The target was the tail assembly chaperone protein.

Target sequence: MREAKTITLQDGERKFTFSIKPMSALKAERWLIRAAFALGGGLSSLTKDADATEIVKALSSVDYDKVAPLWDELLSCCEIVQGGATIPVDADTLDGKIDYPTTVFLLKAAAVQANFGFFGKGGFSHFLSTMRGVLTS

Starting minibinder sequence: NEDYYKRLALGELLFLILIFLIIEVFEEEEEDEESEEEIYELHKEAKEVHKAAANGNKEEAAKKMKKILEKLKKRRQ

The two are predicted to dock like this:
Amino acid sequence: MREAKTITLQDGERKFTFSIKPMSALKAERWLIRAAFALGGGLSSLTKDADATEIVKALSSVDYDKVAPLWDELLSCCEIVQGGATIPVDADTLDGKIDYPTTVFLLKAAAVQANFGFFGKGGFSHFLSTMRGVLTS
Amino acid sequence: NEDYYKRLALGELLFLILIFLIIEVFEEEEEDEESEEEIYELHKEAKEVHKAAANGNKEEAAKKMKKILEKLKKRRQ
Repeated sequence: MREAKTITLQDGERKFTFSIKPMSALKAERWLIRAAFALGGGLSSLTKDADATEIVKALSSVDYDKVAPLWDELLSCCEIVQGGATIPVDADTLDGKIDYPTTVFLLKAAAVQANFGFFGKGGFSHFLSTMRGVLTS
Repeated sequence: NEDYYKRLALGELLFLILIFLIIEVFEEEEEDEESEEEIYELHKEAKEVHKAAANGNKEEAAKKMKKILEKLKKRRQ
């Protein structure tokens, strides 16, 4: 079941508590498909013998407009929990409340974990392999 | 300006890939302090890959990414 997950992150000397509500099953599926398309030619490089140089090369021409919405949607799953109220996470709230870039990156990682941590061992790799077959067929 | 956004897009995608791989490797692990520390450090290393790519340093990004991939490959064994 896809209940909200709570995480506390350090931001310098302060702590912030975030509530992360996973996307609906349909939105998560659409998100993954869009991510697979953004990865495009890089999908073949995510096999067992992945080459970091080939991955970087394959992804160097991806348009930012294909990538930014993916992260925006994940961050929109997040809220700051503060004094019994919740504050939506967006660029304005992050700029106004969070001081350190590392905190933002950790929140992004937590959002991915909350939405897709249910994959079994090798599940993400299997998904990519499946999508590579679909995109090349 | 277009070049800036291409570098940023690369950084964001590399970070995404690394986060998914970290999740995959540690998903079946018991949640303990040692694993949480290792995961935290890997996330910081992934941030540095993003930074290198966003700054246009593709070779540095690939080198840092390779180190992370090697760590994850060892962990799977």

All structures and mutational effects described here came from computation, and none was measured in an experiment.

The binder mutant Glu24→Met, Lys73→Arg scored far below the starting design, which served as the reference until a mutant surpassed it. No reliable complex was predicted. Glu24, in the first helix, had hydrogen-bonded to target Ser125, a role methionine fills poorly. Lys73, in the third helix, had only grazed target Asp49, making the lost hydrogen bond the likelier cause.

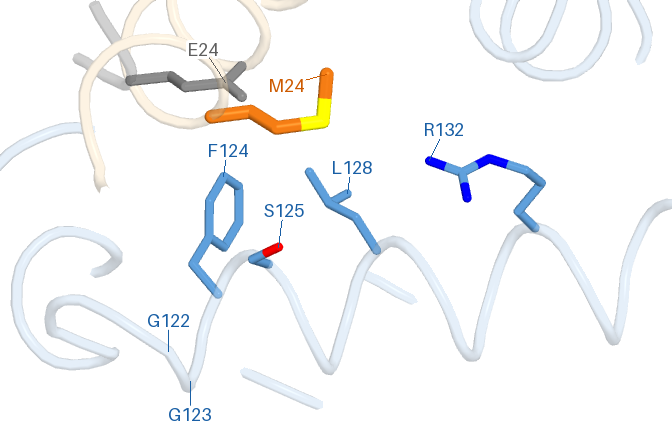
Glu24→Met is shown near target Phe124 and Ser125, with the old side chain gray, the new one orange and target residues blue. Only one of the repeated predictions is pictured each time, with dashes for its possible hydrogen bonds; the description keeps to bonds found in a majority of the models.

Glu27→Arg with Lys47→Glu gave a large predicted loss, and the binding mode became uncertain. Glu27, at the end of the first helix, had hydrogen-bonded to the backbone of target Phe119, while Lys47, in the second helix, had rested against target Thr102 and Phe105. Either charge reversal could have been responsible.

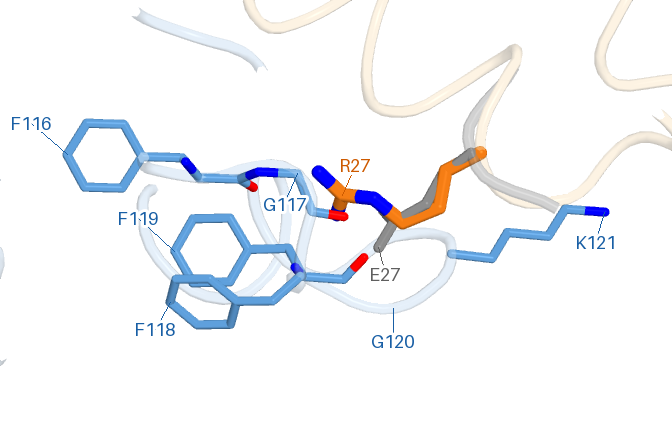
Glu27→Arg is overlaid on the earlier pose, near target Phe119 and Gly120.

For Lys47→Arg with Lys66→Val, predicted binding was much weaker, and the binder shifted on the target. Arg47 met target Val134 and Leu135 in place of Thr102 and Phe105. In the third helix, Val66 contacted target Asp51, Ala52 and Ile55, where lysine had merely brushed Ala52. Keeping the charge at position 47 and adding contacts at 66 thus did not preserve the original fit.

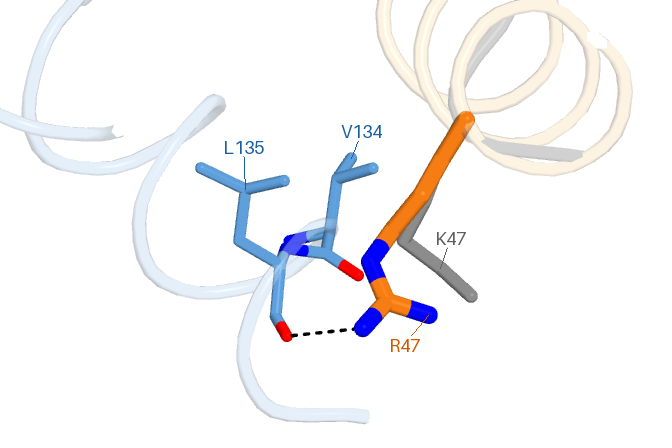
Lys47→Arg is shown near target Val134 and Leu135, with the old binder overlaid on the new pose.

Ile23→Leu with His43→Val was predicted to be beneficial. Leu23, in the first helix, kept isoleucine's contacts with target Val112 and Gln113 and also reached Phe124. Val43, in the second helix, lay against target Leu106 and Ala109 as histidine had, perhaps suiting that nonpolar patch better. Binder Glu27 also gained a hydrogen bond to the backbone of target Gly122. Neither mutation could be credited alone, and both were carried into the new reference.

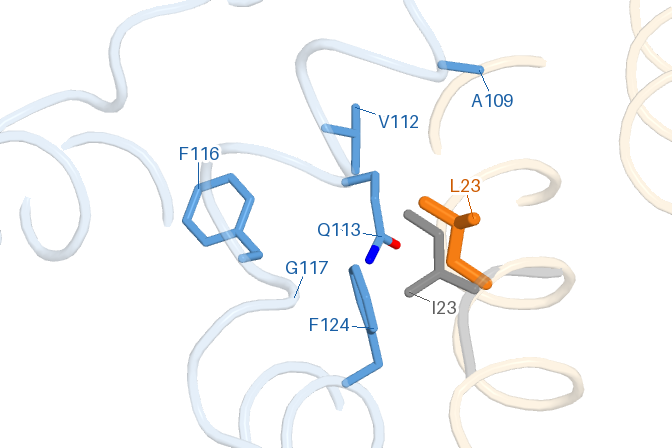
Ile23→Leu is shown near target Val112, Gln113 and Phe124.

The mutant Glu12→Ile, Leu13→Phe scored far below this reference and had no dependable placement. Midway along the first helix, Glu12 had hydrogen-bonded to target Trp71 and formed a salt bridge with Lys108, polar interactions that an isoleucine side chain cannot supply. Leu13 had been surrounded by target Ala38, Leu39, Leu59, Val62 and Val67, which may have left too little room for a ring.

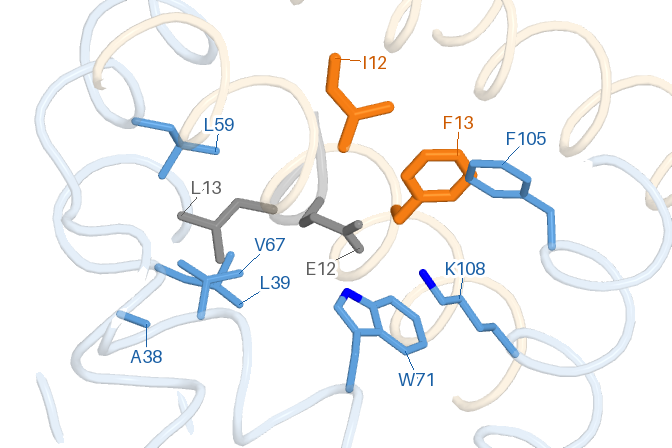
Leu13→Phe and Glu12→Ile are overlaid on the earlier pose, near target Leu59, Val67, Trp71 and Lys108.

Phe20→Leu with Lys58→Tyr was predicted to diminish binding sharply, leaving the complex ill defined. Phe20, in the first helix, had occupied a hydrophobic pocket lined by target Trp31, Leu32, Val112, Phe116, Phe124 and Leu128, which the smaller leucine probably could not fill. Lys58, in the third helix, had lain on target Val56 and hydrogen-bonded to Ser60, an arrangement that a rigid ring might not reproduce.

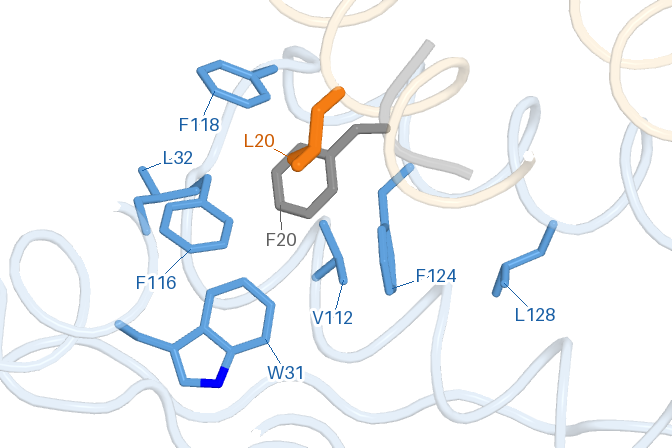
Phe20→Leu is shown near target Trp31, Phe116 and Phe124.

Leu10→Met with Leu13→Arg brought a predicted loss. Met10, in the first helix, retained target Val56 and Leu59 and added Ser60. Arg13 kept most of leucine's neighbors and hydrogen-bonded to the backbone of target Ala38 and Leu59. The cost of burying a bulky, charged group among nonpolar residues may have outweighed those bonds.

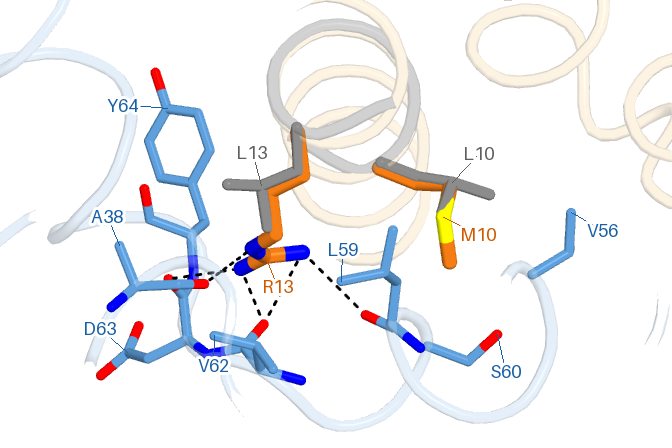
Leu13→Arg and Leu10→Met are shown near target Ala38, Val56, Leu59 and Ser60.

Leu8→Phe with Glu27→Asn was predicted to be strongly deleterious. Phe8, early in the first helix, leaned on target Tyr64 as leucine had. The clearer change was at position 27, where glutamate had hydrogen-bonded to the backbone of target Gly122, Gly123 and Phe124, but asparagine only skimmed Phe118. A short, neutral amide seemed a poor substitute for a carboxylate that could accept bonds from several backbone NH groups.

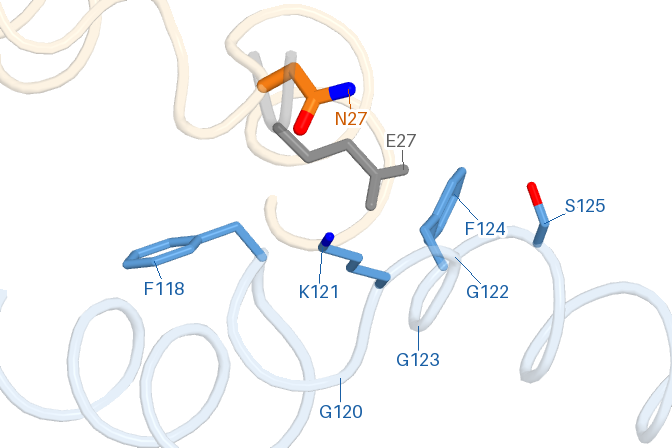
Glu27→Asn is shown near target Phe118, Gly122, Gly123 and Phe124.

Predicted binding was weaker for Glu27→Ser with Lys44→Thr. Serine exchanged glutamate's network for a hydrogen bond to the backbone of target Lys121, which may have been partial compensation. In the second helix, Lys44 had touched target Thr102, whereas the shorter threonine found no lasting partner.

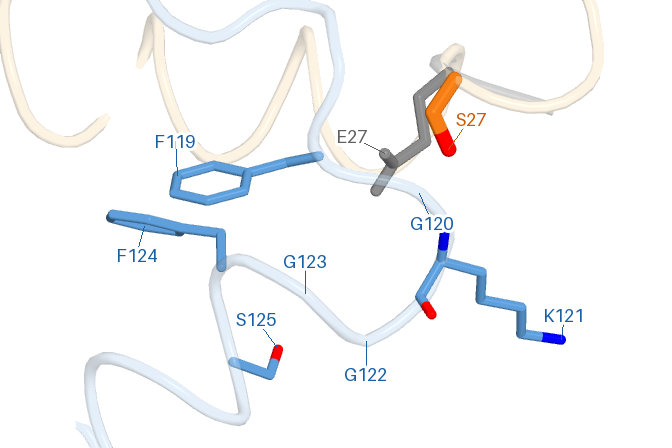
Glu27→Ser is shown near target Lys121, Gly122, Gly123 and Phe124.

A large predicted loss followed Leu16→Ala with Met65→Leu, and no credible complex emerged. Leu16, in the first helix, had contacted target Trp31 and Trp71, and alanine would leave much of that aromatic surface uncovered. Met65, in the third helix, had rested on target Ala52 and Ile55, where branched leucine may also have fitted less well.

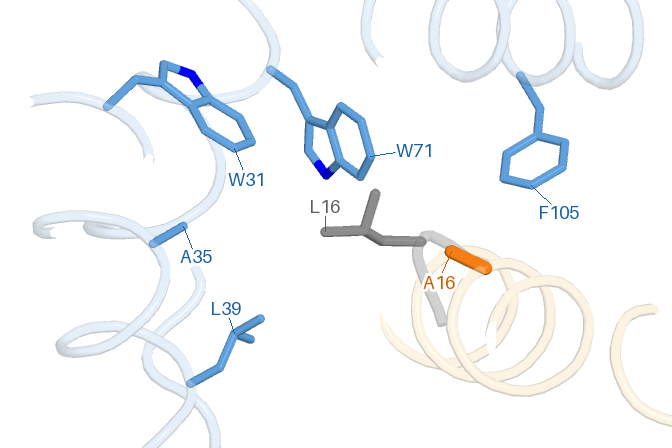
Leu16→Ala is shown near target Trp31 and Trp71.

Leu16→Glu with Lys66→Val scored far below the reference, with no settled binding mode. Glutamate would put a charge against the two target tryptophans that leucine had covered. Together with the alanine mutant, this suggested a need for hydrophobic bulk at position 16. However, Val66, replacing a lysine with little target contact, had now appeared in two large losses and could have contributed.

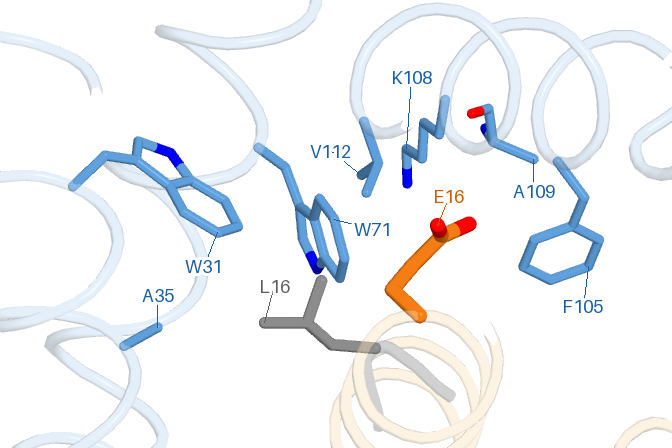
Leu16→Glu is shown near target Trp31 and Trp71.

Combining Phe15→Leu with Glu27→Lys made predicted binding much weaker and the binder's position uncertain. Phe15, in the first helix, had spanned target Trp71, Phe105 and Lys108, and leucine offers less surface for such packing. Lysine at position 27 could not accept the backbone hydrogen bonds that glutamate had received.

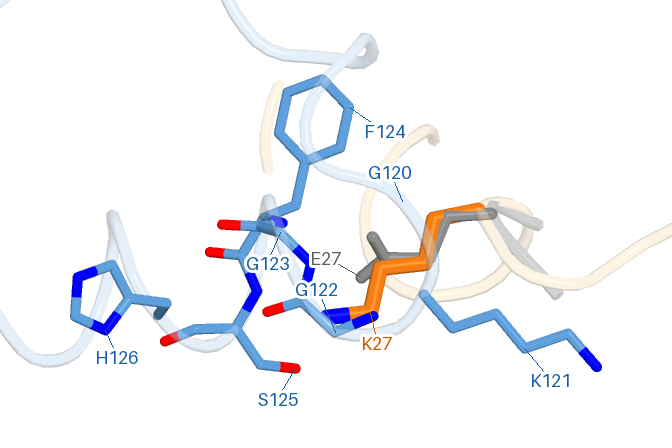
Glu27→Lys is overlaid on the earlier pose, near target Gly122, Gly123 and Phe124.

Glu12→Asn with Glu27→Ala was predicted to diminish binding greatly. Asn12 kept a backbone hydrogen bond and packing with target Trp71 but lost the side-chain hydrogen bond, the Lys108 salt bridge and the Val67 contact. Ala27 made only glancing contact with target Gly120 and Lys121. Two polar anchors were removed at once, so their individual worth remained unresolved.

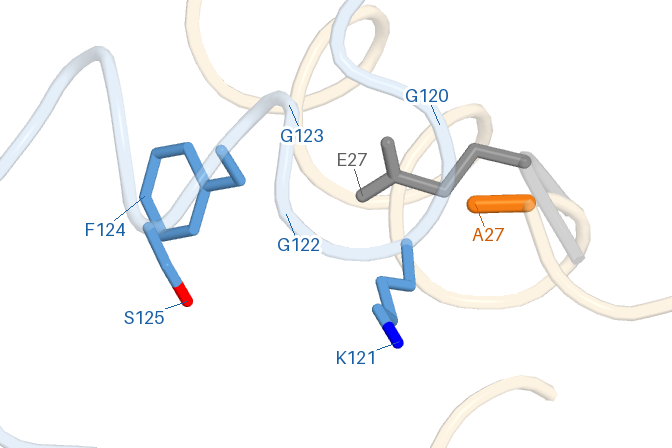
Glu27→Ala is shown near target Gly120, Lys121 and Phe124.

The mutant Leu8→Val, Leu21→Val was predicted to be highly deleterious and yielded no trustworthy complex. In the first helix, Leu8 had touched target Tyr64, and Leu21 target Leu46. These modest contacts did not readily explain so large an effect. One possibility was that two β-branched valines destabilized the helix.

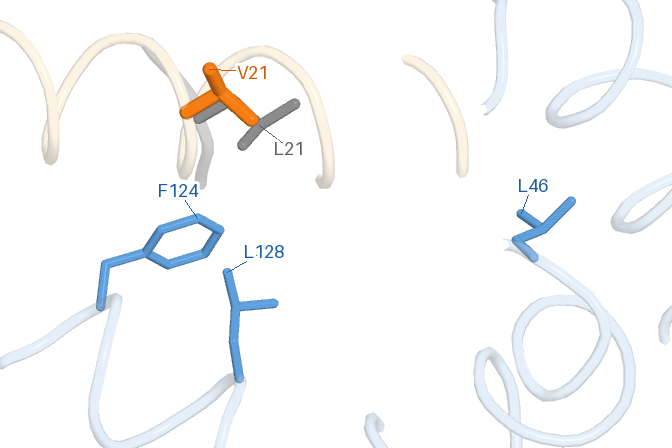
Leu21→Val is shown near target Leu46, Phe124 and Leu128.

Glu27→Gln with Lys58→Phe produced a large predicted loss, with the binding geometry unresolved. Glutamine preserved glutamate's length but not its charge, hinting that the target loop around Gly122 favored a carboxylate. Yet the side chain of Phe58 could not make lysine's hydrogen bond to target Ser60, so either mutation might have been decisive.

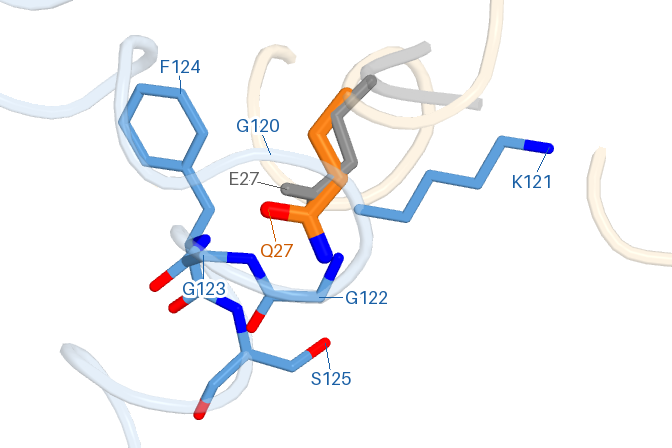
Glu27→Gln is overlaid on the earlier pose, near target Gly122, Gly123 and Phe124.

Leu13→Ala with Leu21→Glu was predicted to boost binding. Of leucine's hydrophobic neighbors, Ala13 kept only target Val62, while Glu21 gave up target Leu46 and just grazed Leu128. Elsewhere, binder Glu27 gained contact with target Lys121, and binder Tyr40 with target Leu9. The sparser contacts at the mutated sites did not explain the gain. A small residue at position 13 may have let the helix settle better, consistent with the losses seen with phenylalanine and arginine, but its effect was not isolated. This mutant became the reference.

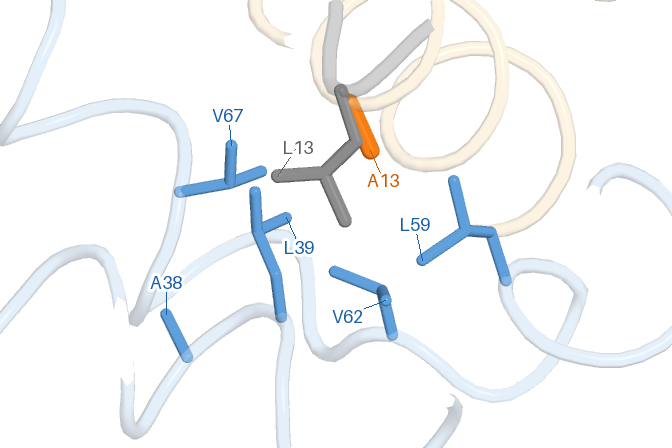
Leu13→Ala is shown near target Leu39, Leu59, Val62 and Val67.

Ile17→Phe with Leu23→Asp scored below the updated reference. Phe17, in the first helix, traded target Leu39 for Leu43, Ile55 and Leu59. Asp23 hydrogen-bonded to the backbone of target Phe118 but abandoned Val112, Gln113 and Phe124. That largely nonpolar site had accommodated isoleucine and leucine and probably suited a small, charged residue less well.

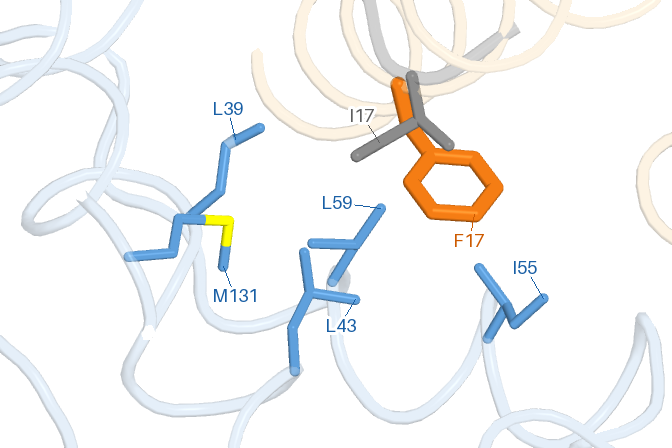
Ile17→Phe is shown near target Leu39, Leu43, Ile55 and Leu59.

For Phe20→Leu with Glu28→Val, predicted binding was weaker. Phe20 had engaged target Trp31, Val112, Phe116, Phe124 and Phe127, of which leucine retained only Phe124. In the loop after the first helix, Val28 lost glutamate's contact with target Lys121, instead touching Gly117 and making a backbone hydrogen bond with Gln113. Both mutants containing Leu20 had now scored below their references, supporting a preference for the larger aromatic side chain.

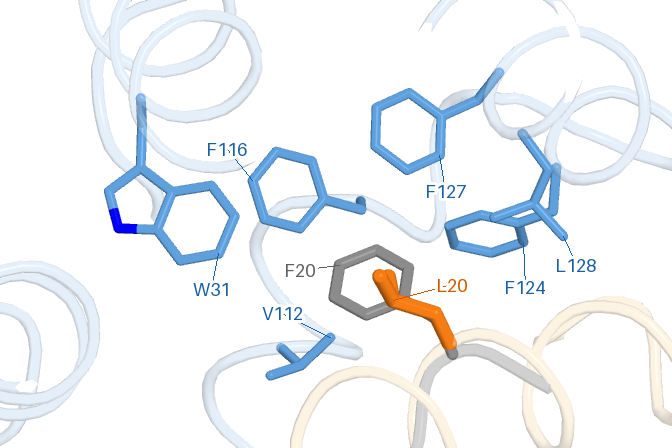
Phe20→Leu is shown near target Trp31, Val112, Phe116, Phe124 and Phe127.

The best design carried Leu13→Ala, Leu21→Glu, Ile23→Leu and His43→Val. It scored far above the starting design, and its interface was predicted with confidence.

Final sequence: NEDYYKRLALGEALFLILIFEILEVFEEEEEDEESEEEIYELVKEAKEVHKAAANGNKEEAAKKMKKILEKLKKRRQ

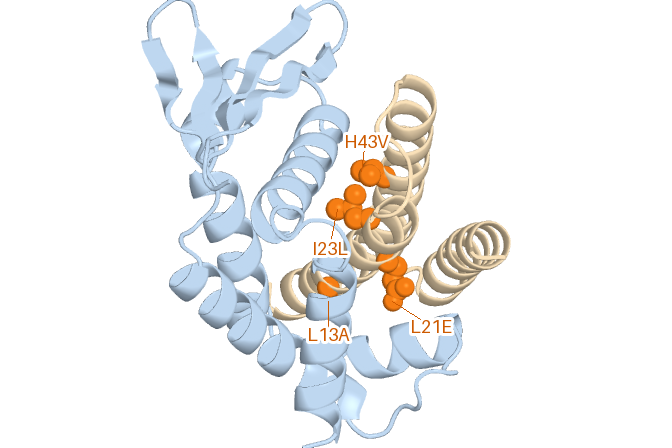
The final complex is shown with the target pale blue, the binder pale orange and the mutated side chains as orange spheres.

The predictions favored a binder whose first helix carried most of the interface, although paired mutations left each single-position preference an inference. Its hydrophobic center consisted of Phe15 against target Trp71 and Phe105, Leu16 against target Trp31 and Trp71, Phe20 in the target's aromatic pocket, and Leu23 against target Val112 and Phe124. Glutamates flanked this center, with Glu12 engaging target Trp71 and Lys108, Glu24 target Ser125, and Glu27 the target backbone around Gly123. The other helices added Val43 on target Leu106 and Ala109, Lys47 at target Thr102 and Phe105, and Lys58 at target Ser60. Position 13 fared best with a small side chain, and position 21 tolerated glutamate.

The predictions argued against replacing the three anchoring glutamates, shrinking the side chains at positions 15, 16 or 20, placing charge at 13, 16 or 23, and putting a ring at 13 or 58. Additional contacts did not by themselves ensure stronger predicted binding.